Biochemist: The target is a DUF3310 domain-containing protein: MTDNVNHPDHYTQAGIECIDAISAATINKHGIQSVCVANVIKYLWRYEKKNGLEDVKKARWYLERLVLELEAKNAFS

The starting binder is an antibody Fv: VH: QVQLVQSGAEVKKPGASVKVSCKAFGYTFTDDYMHWVRQAPGQGLEWVGWIDPDLGLANYAQKFQGRVTMTRDTSISTAYMELSRLRSDDTAVYYCARTEWDDLGMDIWGQGTMVTVSS VL: DIQMTQSPSSVSASVGDRVTIACRASESIINDLNWYQQRPGKAPQLLIYAADKLESGVPSRFSGSGSGTDFTLTINSLQPEDFATYYCQQEHSLPFTFGGGTKLEIK

Predicted complex (target, then binder):
Amino acid sequence: MTDNVNHPDHYTQAGIECIDAISAATINKHGIQSVCVANVIKYLWRYEKKNGLEDVKKARWYLERLVLELEAKNAFS
Amino acid sequence: QVQLVQSGAEVKKPGASVKVSCKAFGYTFTDDYMHWVRQAPGQGLEWVGWIDPDLGLANYAQKFQGRVTMTRDTSISTAYMELSRLRSDDTAVYYCARTEWDDLGMDIWGQGTMVTVSS
Amino acid sequence: DIQMTQSPSSVSASVGDRVTIACRASESIINDLNWYQQRPGKAPQLLIYAADKLESGVPSRFSGSGSGTDFTLTINSLQPEDFATYYCQQEHSLPFTFGGGTKLEIK
């Protein structure tokens, strides 16, 4: 019955808000990396209720931006 | 065509609060970050904070933490910055500025709002 | 907080000169560095983002370079309208911070 999109309804209904997930995921991140992670979470959280595929593409853009930032950071280290 | 229009100048006494508005035109308000930057007379630029208008999630410079609140009303494409417990050294021009969601830099700035704090 | 140090604080130059303005970050910001121009009495305007990318509509005589901690704004063939104050700003770590500014005076 339950799948990945349908995490048991009680987990979804347990009062976890998108902002709380973002806070947890970004707690020790700063600047552009934090922005990227926050937006990936936001667009994946909302796409079924909002803009569908367009939101998934926006999430992909931020994930790709994060990859580029991490690759650039490694090149300087 | 893309522009940010801010509320008018304010004169306040120490200890009061001020709320500056910034209305966005010509782009999707909820897509892009909105910054607030201030400039005291004859001084440089100072970042106050920013907000994601979609989530209402804001980050503030530590210097302003506890005194500043950034909000928005998405129905009228308007961002707000409220600064409380004003001091004379809060006298400055306050700018709103946006950063596009897929880019860097503050590419569109409001005209600025002068806030004067005097006894 | 990442401190941004600009030098010089002011510079005088003639039309046609090549001017460079330096910006140093207190720690690596990779290439997350923007440059702004502020003319007297006006809001700042974005010139350069991501250290070396020219904002749309900005004349090609402006260029940016650098990475890590040391960055440079260059104005080739200085024009009268380039009289302004220039600020660098890091967008790498919160809180975002500006340099102290460099006032460019045309003699």

What does the site look like?

Structural biologist: It is mostly helical. The target presents basic Lys42, Arg46, Lys58 and Arg65, aromatic Trp61 and Tyr62, and nonpolar Ile32 and Val35. Binder residues carry HC or LC for heavy or light chain, each numbered sequentially; unprefixed residues are the target's. Every structure and every gain, loss or tie here is computed rather than measured.

Biochemist: What does HC Leu57→Asp do?

Structural biologist: This CDR-H2 leucine only grazes Ile19 and Ile22. Predicted affinity is essentially unchanged, so the starting design remains our template, the best design so far. Aspartate rests against Ile19, suggesting a tolerant edge position.

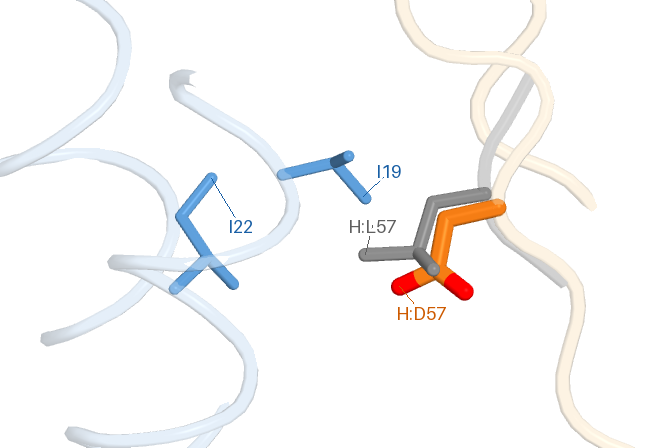
HC Leu57→Asp near Ile19 and Ile22, with the old side chain gray, the new one orange and target residues blue. Dashes in these pictures mark polar contacts in a single prediction; the discussion ignores those that don't recur across predictions.

Biochemist: And HC Tyr33→Leu + LC Ile30→Leu?

Structural biologist: The CDR-H1 tyrosine touches Val35, and the CDR-L1 isoleucine touches Ala72, Lys73 and Phe76. The variant scores below the template. It cannot be placed reliably on the target, so contacts offer no explanation, and neither substitution can be singled out.

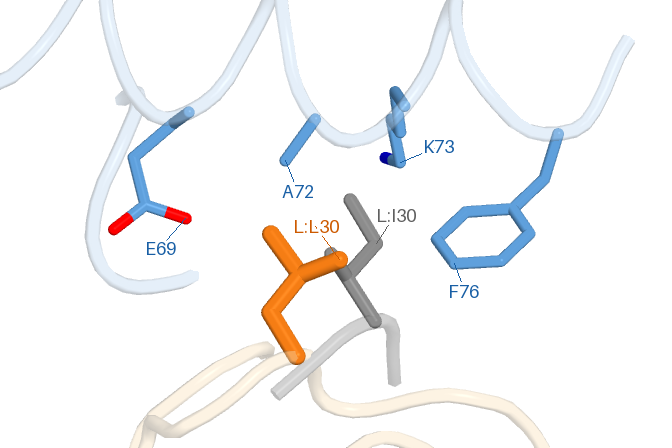
LC Ile30→Leu with target Glu69, Ala72, Lys73 and Phe76.

Biochemist: What about LC Ser93→Asp?

Structural biologist: This CDR-L3 serine hardly reaches His30 and Gly31. The substitution is predicted to strengthen binding greatly, and it enters the template. Aspartate packs against Ile32 and hydrogen-bonds to its backbone. Ile32 begins a helix, where exposed backbone amides suit a carboxylate, which probably outweighs repulsion from nearby Glu69.

Elsewhere, LC His92 gains a backbone hydrogen bond to Arg65, and LC Leu94 meets Val35. The HC Asp31 salt bridge to Lys58 is lost, as is packing of HC Tyr33 against Val35 and HC Trp101 against Tyr62.

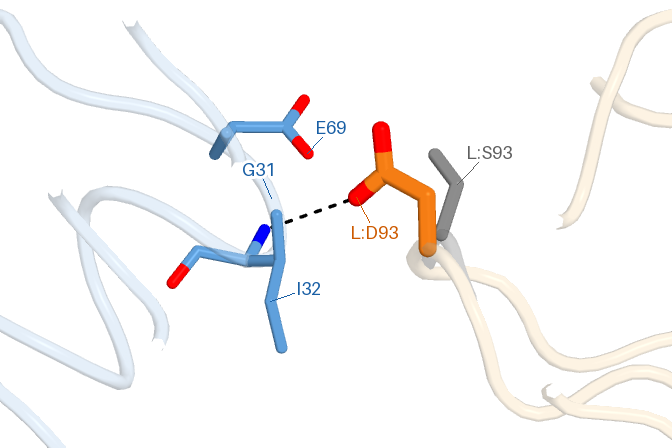
LC Ser93→Asp with target Gly31, Ile32 and Glu69, the old binder superimposed on the new pose.

Biochemist: How does LC His92→Tyr + LC Asp93→Tyr fare?

Structural biologist: The histidine hydrogen-bonds to Arg65, and the aspartate to the Ile32 backbone. Predicted affinity decreases sharply. The binder shifts, with LC Tyr92 making packing and backbone contacts to Ile32 and LC Tyr93 touching His30, while LC Leu94 leaves Val35. Losing the aspartate's bond may contribute, though the two effects are not separated.

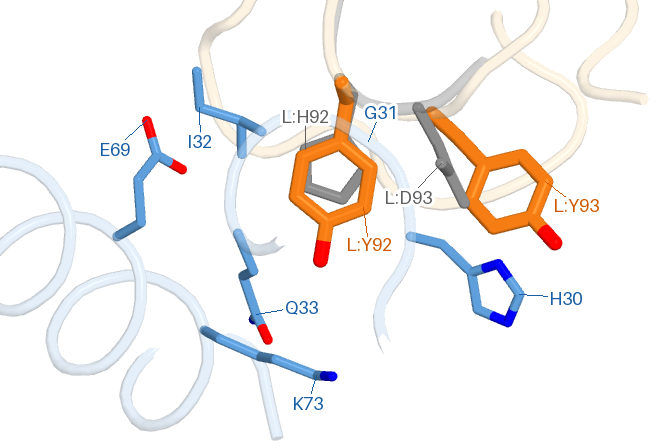
LC His92→Tyr + LC Asp93→Tyr with target His30, Ile32 and Glu69, the old binder superimposed on the new pose.

Biochemist: What happens in CDR-H3 with HC Asp102→Pro + HC Asp103→Lys?

Structural biologist: Both aspartates lie against Trp61. The variant is superior by the score and becomes the template. Neither new residue holds a stable target contact in this model, while HC Trp101 trades its backbone hydrogen bond to Tyr62 for packing against it. A change in loop shape or charge may help, but the credit belongs to the pair.

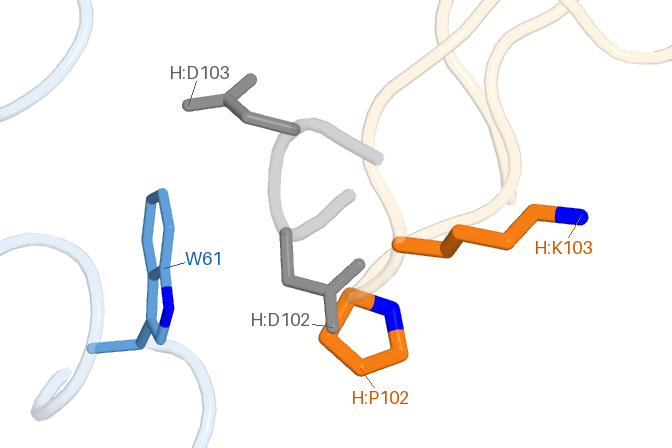
HC Asp102→Pro + HC Asp103→Lys beside target Trp61.

Biochemist: And HC Asp54→Phe + HC Leu57→Asn in CDR-H2?

Structural biologist: The aspartate forms salt bridges with Lys42 and Arg46 and a hydrogen bond with Tyr11; the leucine touches Ile19 and Ile22. The pair is predicted to weaken binding. Phenylalanine lies against Lys42 and Arg46, and asparagine against Ile19. The lost charge pairing is a likely cause, although it is not isolated.

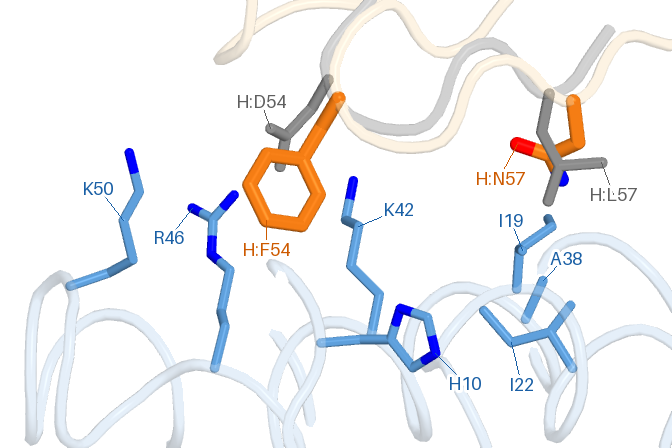
HC Asp54→Phe + HC Leu57→Asn with target Ile19, Ile22, Lys42 and Arg46.

Biochemist: What does LC Asp93→Trp do?

Structural biologist: The aspartate holds the Ile32 backbone, close to Glu69. This variant is a much poorer predicted binder. Tryptophan spreads across Ile32, Glu69 and Lys73, but the backbone bond disappears, as does an LC His92 hydrogen bond to Arg65. Broader packing apparently cannot replace a well-placed polar contact.

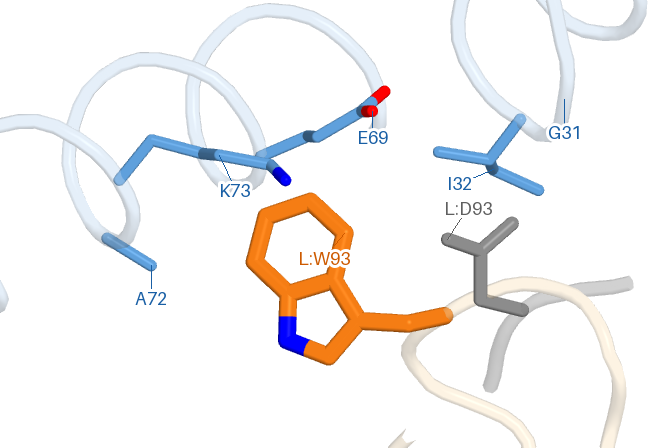
LC Asp93→Trp with target Ile32, Glu69 and Lys73.

Biochemist: And LC Asp93→Leu?

Structural biologist: Starting from the same Ile32 contacts, it scores far below the template. No dependable pose emerges. Leucine resembles aspartate in shape, but its side chain cannot accept a hydrogen bond, which may explain the drop.

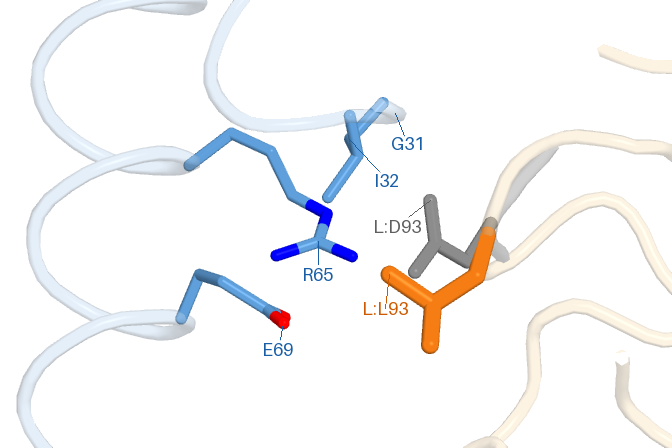
LC Asp93→Leu overlaid on the template's pose, with target Gly31, Ile32, Arg65 and Glu69.

Biochemist: How about HC Leu55→Val?

Structural biologist: This CDR-H2 leucine sits against Tyr11 and Lys42. Predicted affinity increases, and valine joins the template. It keeps both contacts, while HC Trp101 gains a hydrogen bond to Tyr62 and HC Leu57 leaves Ile22. The shorter side chain may let the binder settle differently; its own contacts do not explain the gain.

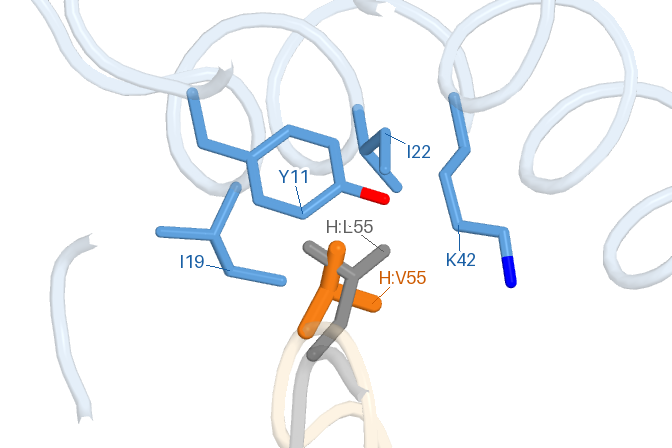
HC Leu55→Val with target Tyr11, Ile19, Ile22 and Lys42.

Biochemist: What comes of HC Asp52→Glu?

Structural biologist: This CDR-H2 aspartate forms a salt bridge with Lys42. The variant is inferior by the score. Glutamate keeps the bridge and adds packing, but HC Asp54 loses its own bridge to Lys42, and HC Pro102 loses a Trp61 contact present in the current template. The extra length probably disturbs how the two acids share the lysine.

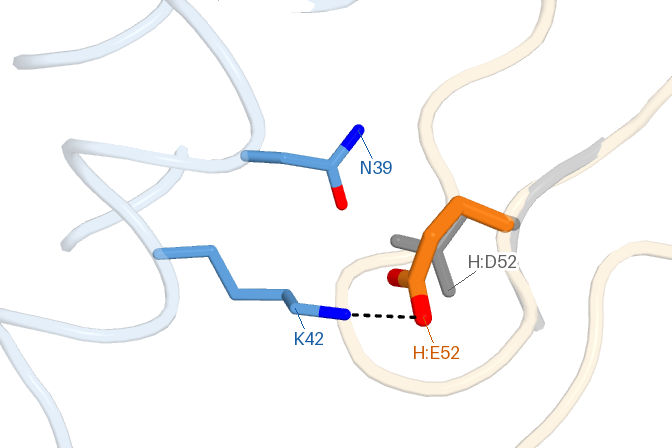
HC Asp52→Glu with target Asn39 and Lys42.

Biochemist: And HC Lys103→Phe?

Structural biologist: The lysine now touches Trp61, near the like-charged Arg65. The variant scores about level with the template, so lysine stays. Phenylalanine contacts Trp61 and Tyr62, but HC Trp101 loses its hydrogen bond to Tyr62, so the changes may cancel.

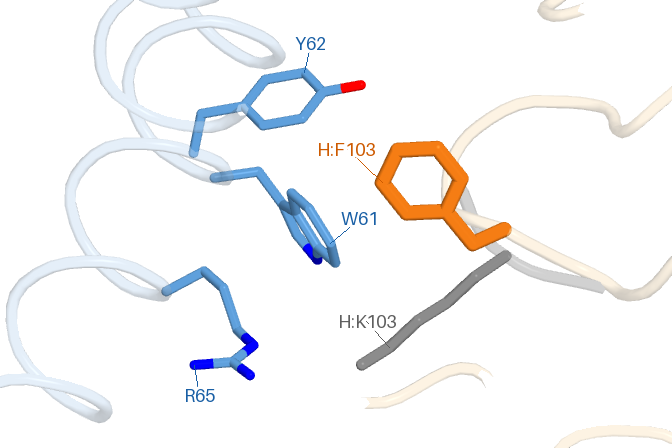
HC Lys103→Phe with target Trp61, Tyr62 and Arg65.

Biochemist: What about HC Trp101→Tyr + HC Pro102→Phe?

Structural biologist: The tryptophan packs against Lys58, Trp61 and Tyr62 and hydrogen-bonds to Tyr62; the proline touches Trp61. Together the substitutions are predicted to weaken binding greatly. Tyrosine bonds to the Lys58 backbone and touches Lys58 and Tyr62 but misses Trp61, which phenylalanine still contacts. Losing the broad indole, the proline's rigidity or both could be responsible.

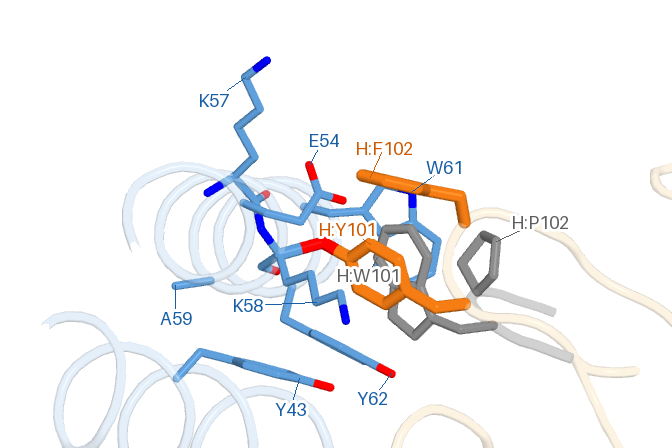
HC Trp101→Tyr + HC Pro102→Phe with target Lys58, Trp61 and Tyr62.

Biochemist: How does LC Ile30→Gln compare?

Structural biologist: In this template the isoleucine rests on Leu68. Predicted affinity holds roughly steady, and the template is unchanged. Glutamine also reaches Leu68, so this contact seems not to need a fully nonpolar side chain.

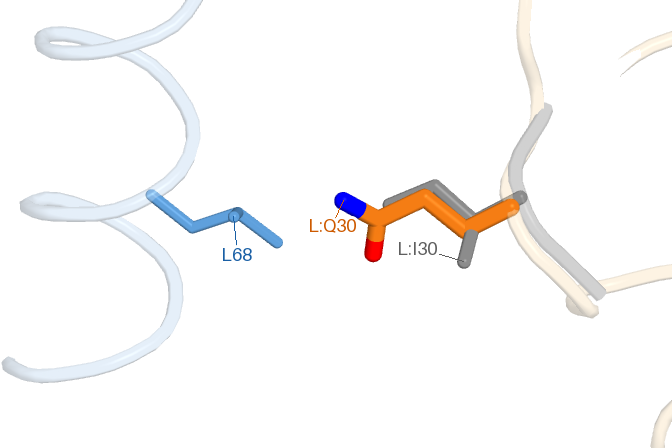
LC Ile30→Gln beside target Leu68.

Biochemist: And LC His92→Glu?

Structural biologist: The histidine's backbone hydrogen-bonds to Arg65. Predicted affinity decreases. Glutamate keeps that bond but brings negative charge near Glu69, and LC Leu94 loses contact with Ile32 and Val35. Repulsion plausibly unsettles the loop.

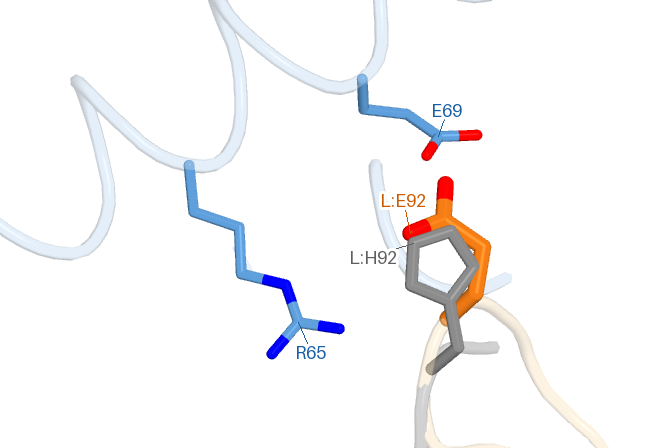
LC His92→Glu with target Arg65 and Glu69.

Biochemist: What does HC Val55→Pro do?

Structural biologist: The valine contacts Tyr11 and Lys42. The variant is comparable by the score, and valine stays. Proline touches Ile19 instead, while HC Asp54 swaps its Lys42 salt bridge for a backbone hydrogen bond. These look like roughly even exchanges.

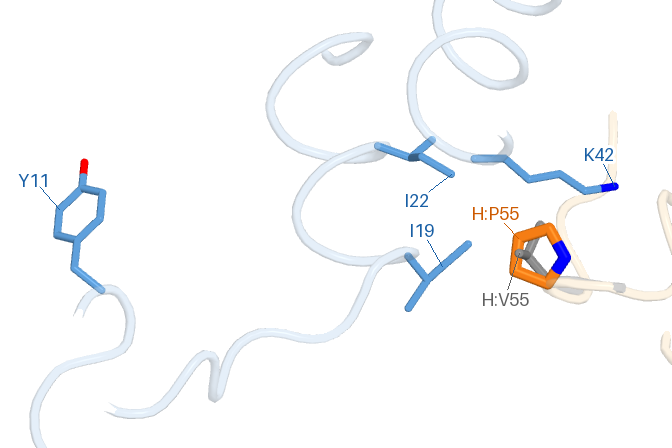
HC Val55→Pro with target Tyr11, Ile19, Ile22 and Lys42.

Biochemist: How about HC Trp50→Leu?

Structural biologist: This CDR-H2 tryptophan leans on Val35. The variant is a poorer predicted binder. Leucine makes no lasting target contact, probably because it is too short to span the gap.

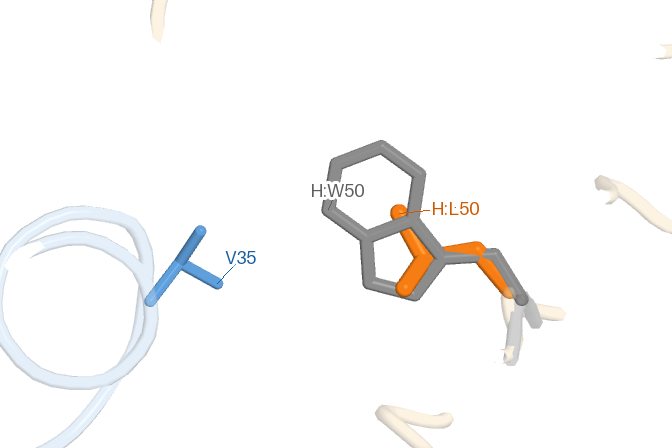
HC Trp50→Leu beside target Val35.

Biochemist: And LC Asp93→Pro?

Structural biologist: The aspartate packs against Ile32 and bonds to its backbone. Predicted affinity decreases steeply. The pose is too uncertain to interpret, but proline lacks the carboxylate and may also distort the loop.

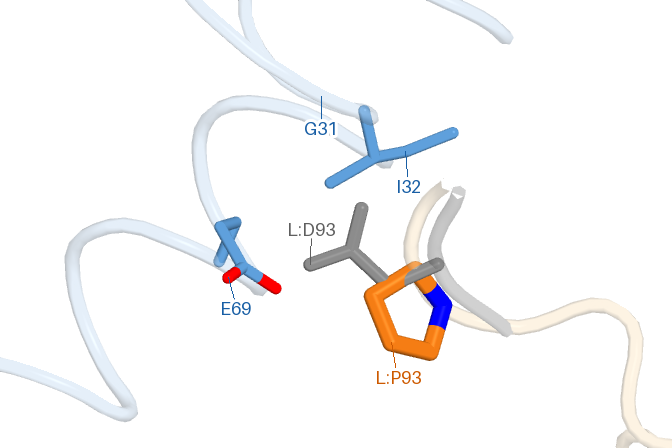
LC Asp93→Pro overlaid on the template's pose, with target Gly31, Ile32 and Glu69.

Biochemist: What happens with HC Lys103→Arg + LC Asp93→Thr?

Structural biologist: The lysine touches Trp61, and the aspartate holds Ile32. The variant scores far below the template. Arginine loses Trp61 and remains near Arg65; threonine touches Ile32 without the hydrogen bond. LC Ile30 also leaves Leu68, and LC Leu94 leaves Ile32. The other LC Asp93 variants make the missing aspartate the likelier cause, though arginine may contribute.

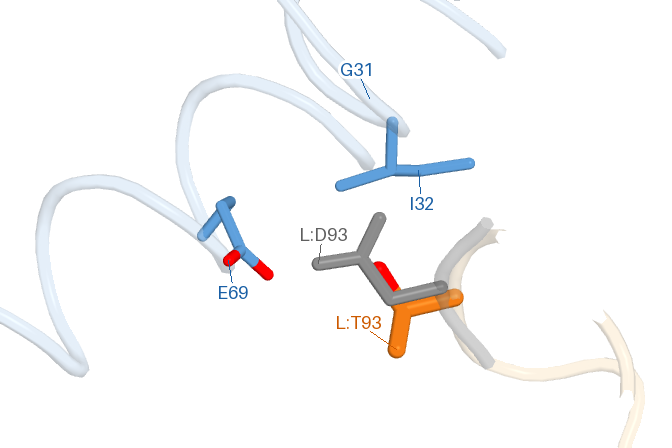
LC Asp93→Thr with target Gly31, Ile32 and Glu69.

Biochemist: Which design is best overall?

Structural biologist: The one carrying HC Leu55→Val + HC Asp102→Pro + HC Asp103→Lys + LC Ser93→Asp. It scores far above the start, and its interface is confidently predicted.

Its sequence is: VH: QVQLVQSGAEVKKPGASVKVSCKAFGYTFTDDYMHWVRQAPGQGLEWVGWIDPDVGLANYAQKFQGRVTMTRDTSISTAYMELSRLRSDDTAVYYCARTEWPKLGMDIWGQGTMVTVSS VL: DIQMTQSPSSVSASVGDRVTIACRASESIINDLNWYQQRPGKAPQLLIYAADKLESGVPSRFSGSGSGTDFTLTINSLQPEDFATYYCQQEHDLPFTFGGGTKLEIK

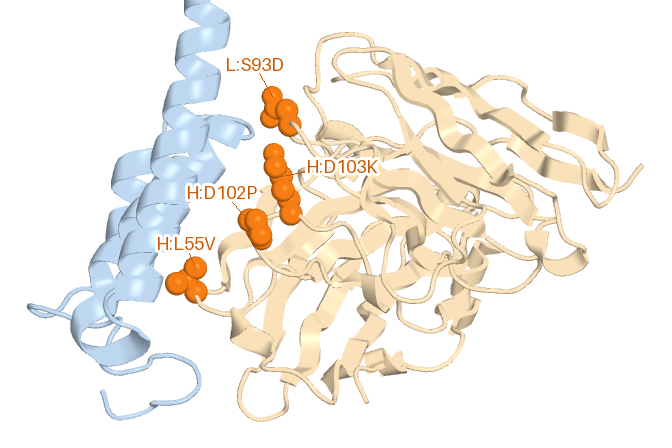
The whole final complex, with the target pale blue, the binder pale orange and side chains that differ from the start as orange spheres.

Biochemist: So what does this target want from a binder?

Structural biologist: The predictions most clearly favor LC Asp93, a short acidic side chain bonded to the Ile32 backbone. They also favor HC Asp52 and HC Asp54 at the Lys42 and Arg46 patch, with compact HC Val55 alongside. HC Trp50 and LC Leu94 supply nonpolar cover for Val35. HC Trp101 spans Lys58, Trp61 and Tyr62, and does better followed by proline and lysine than by two aspartates.

HC Leu57, HC Val55, HC Lys103 and LC Ile30 each tolerate at least one alternative. The predictions argue against replacing LC Asp93, putting an acid in place of LC His92, lengthening HC Asp52 or shrinking HC Trp50. On the less direct evidence of paired substitutions, they also favor keeping the charge of HC Asp54 and the large ring of HC Trp101.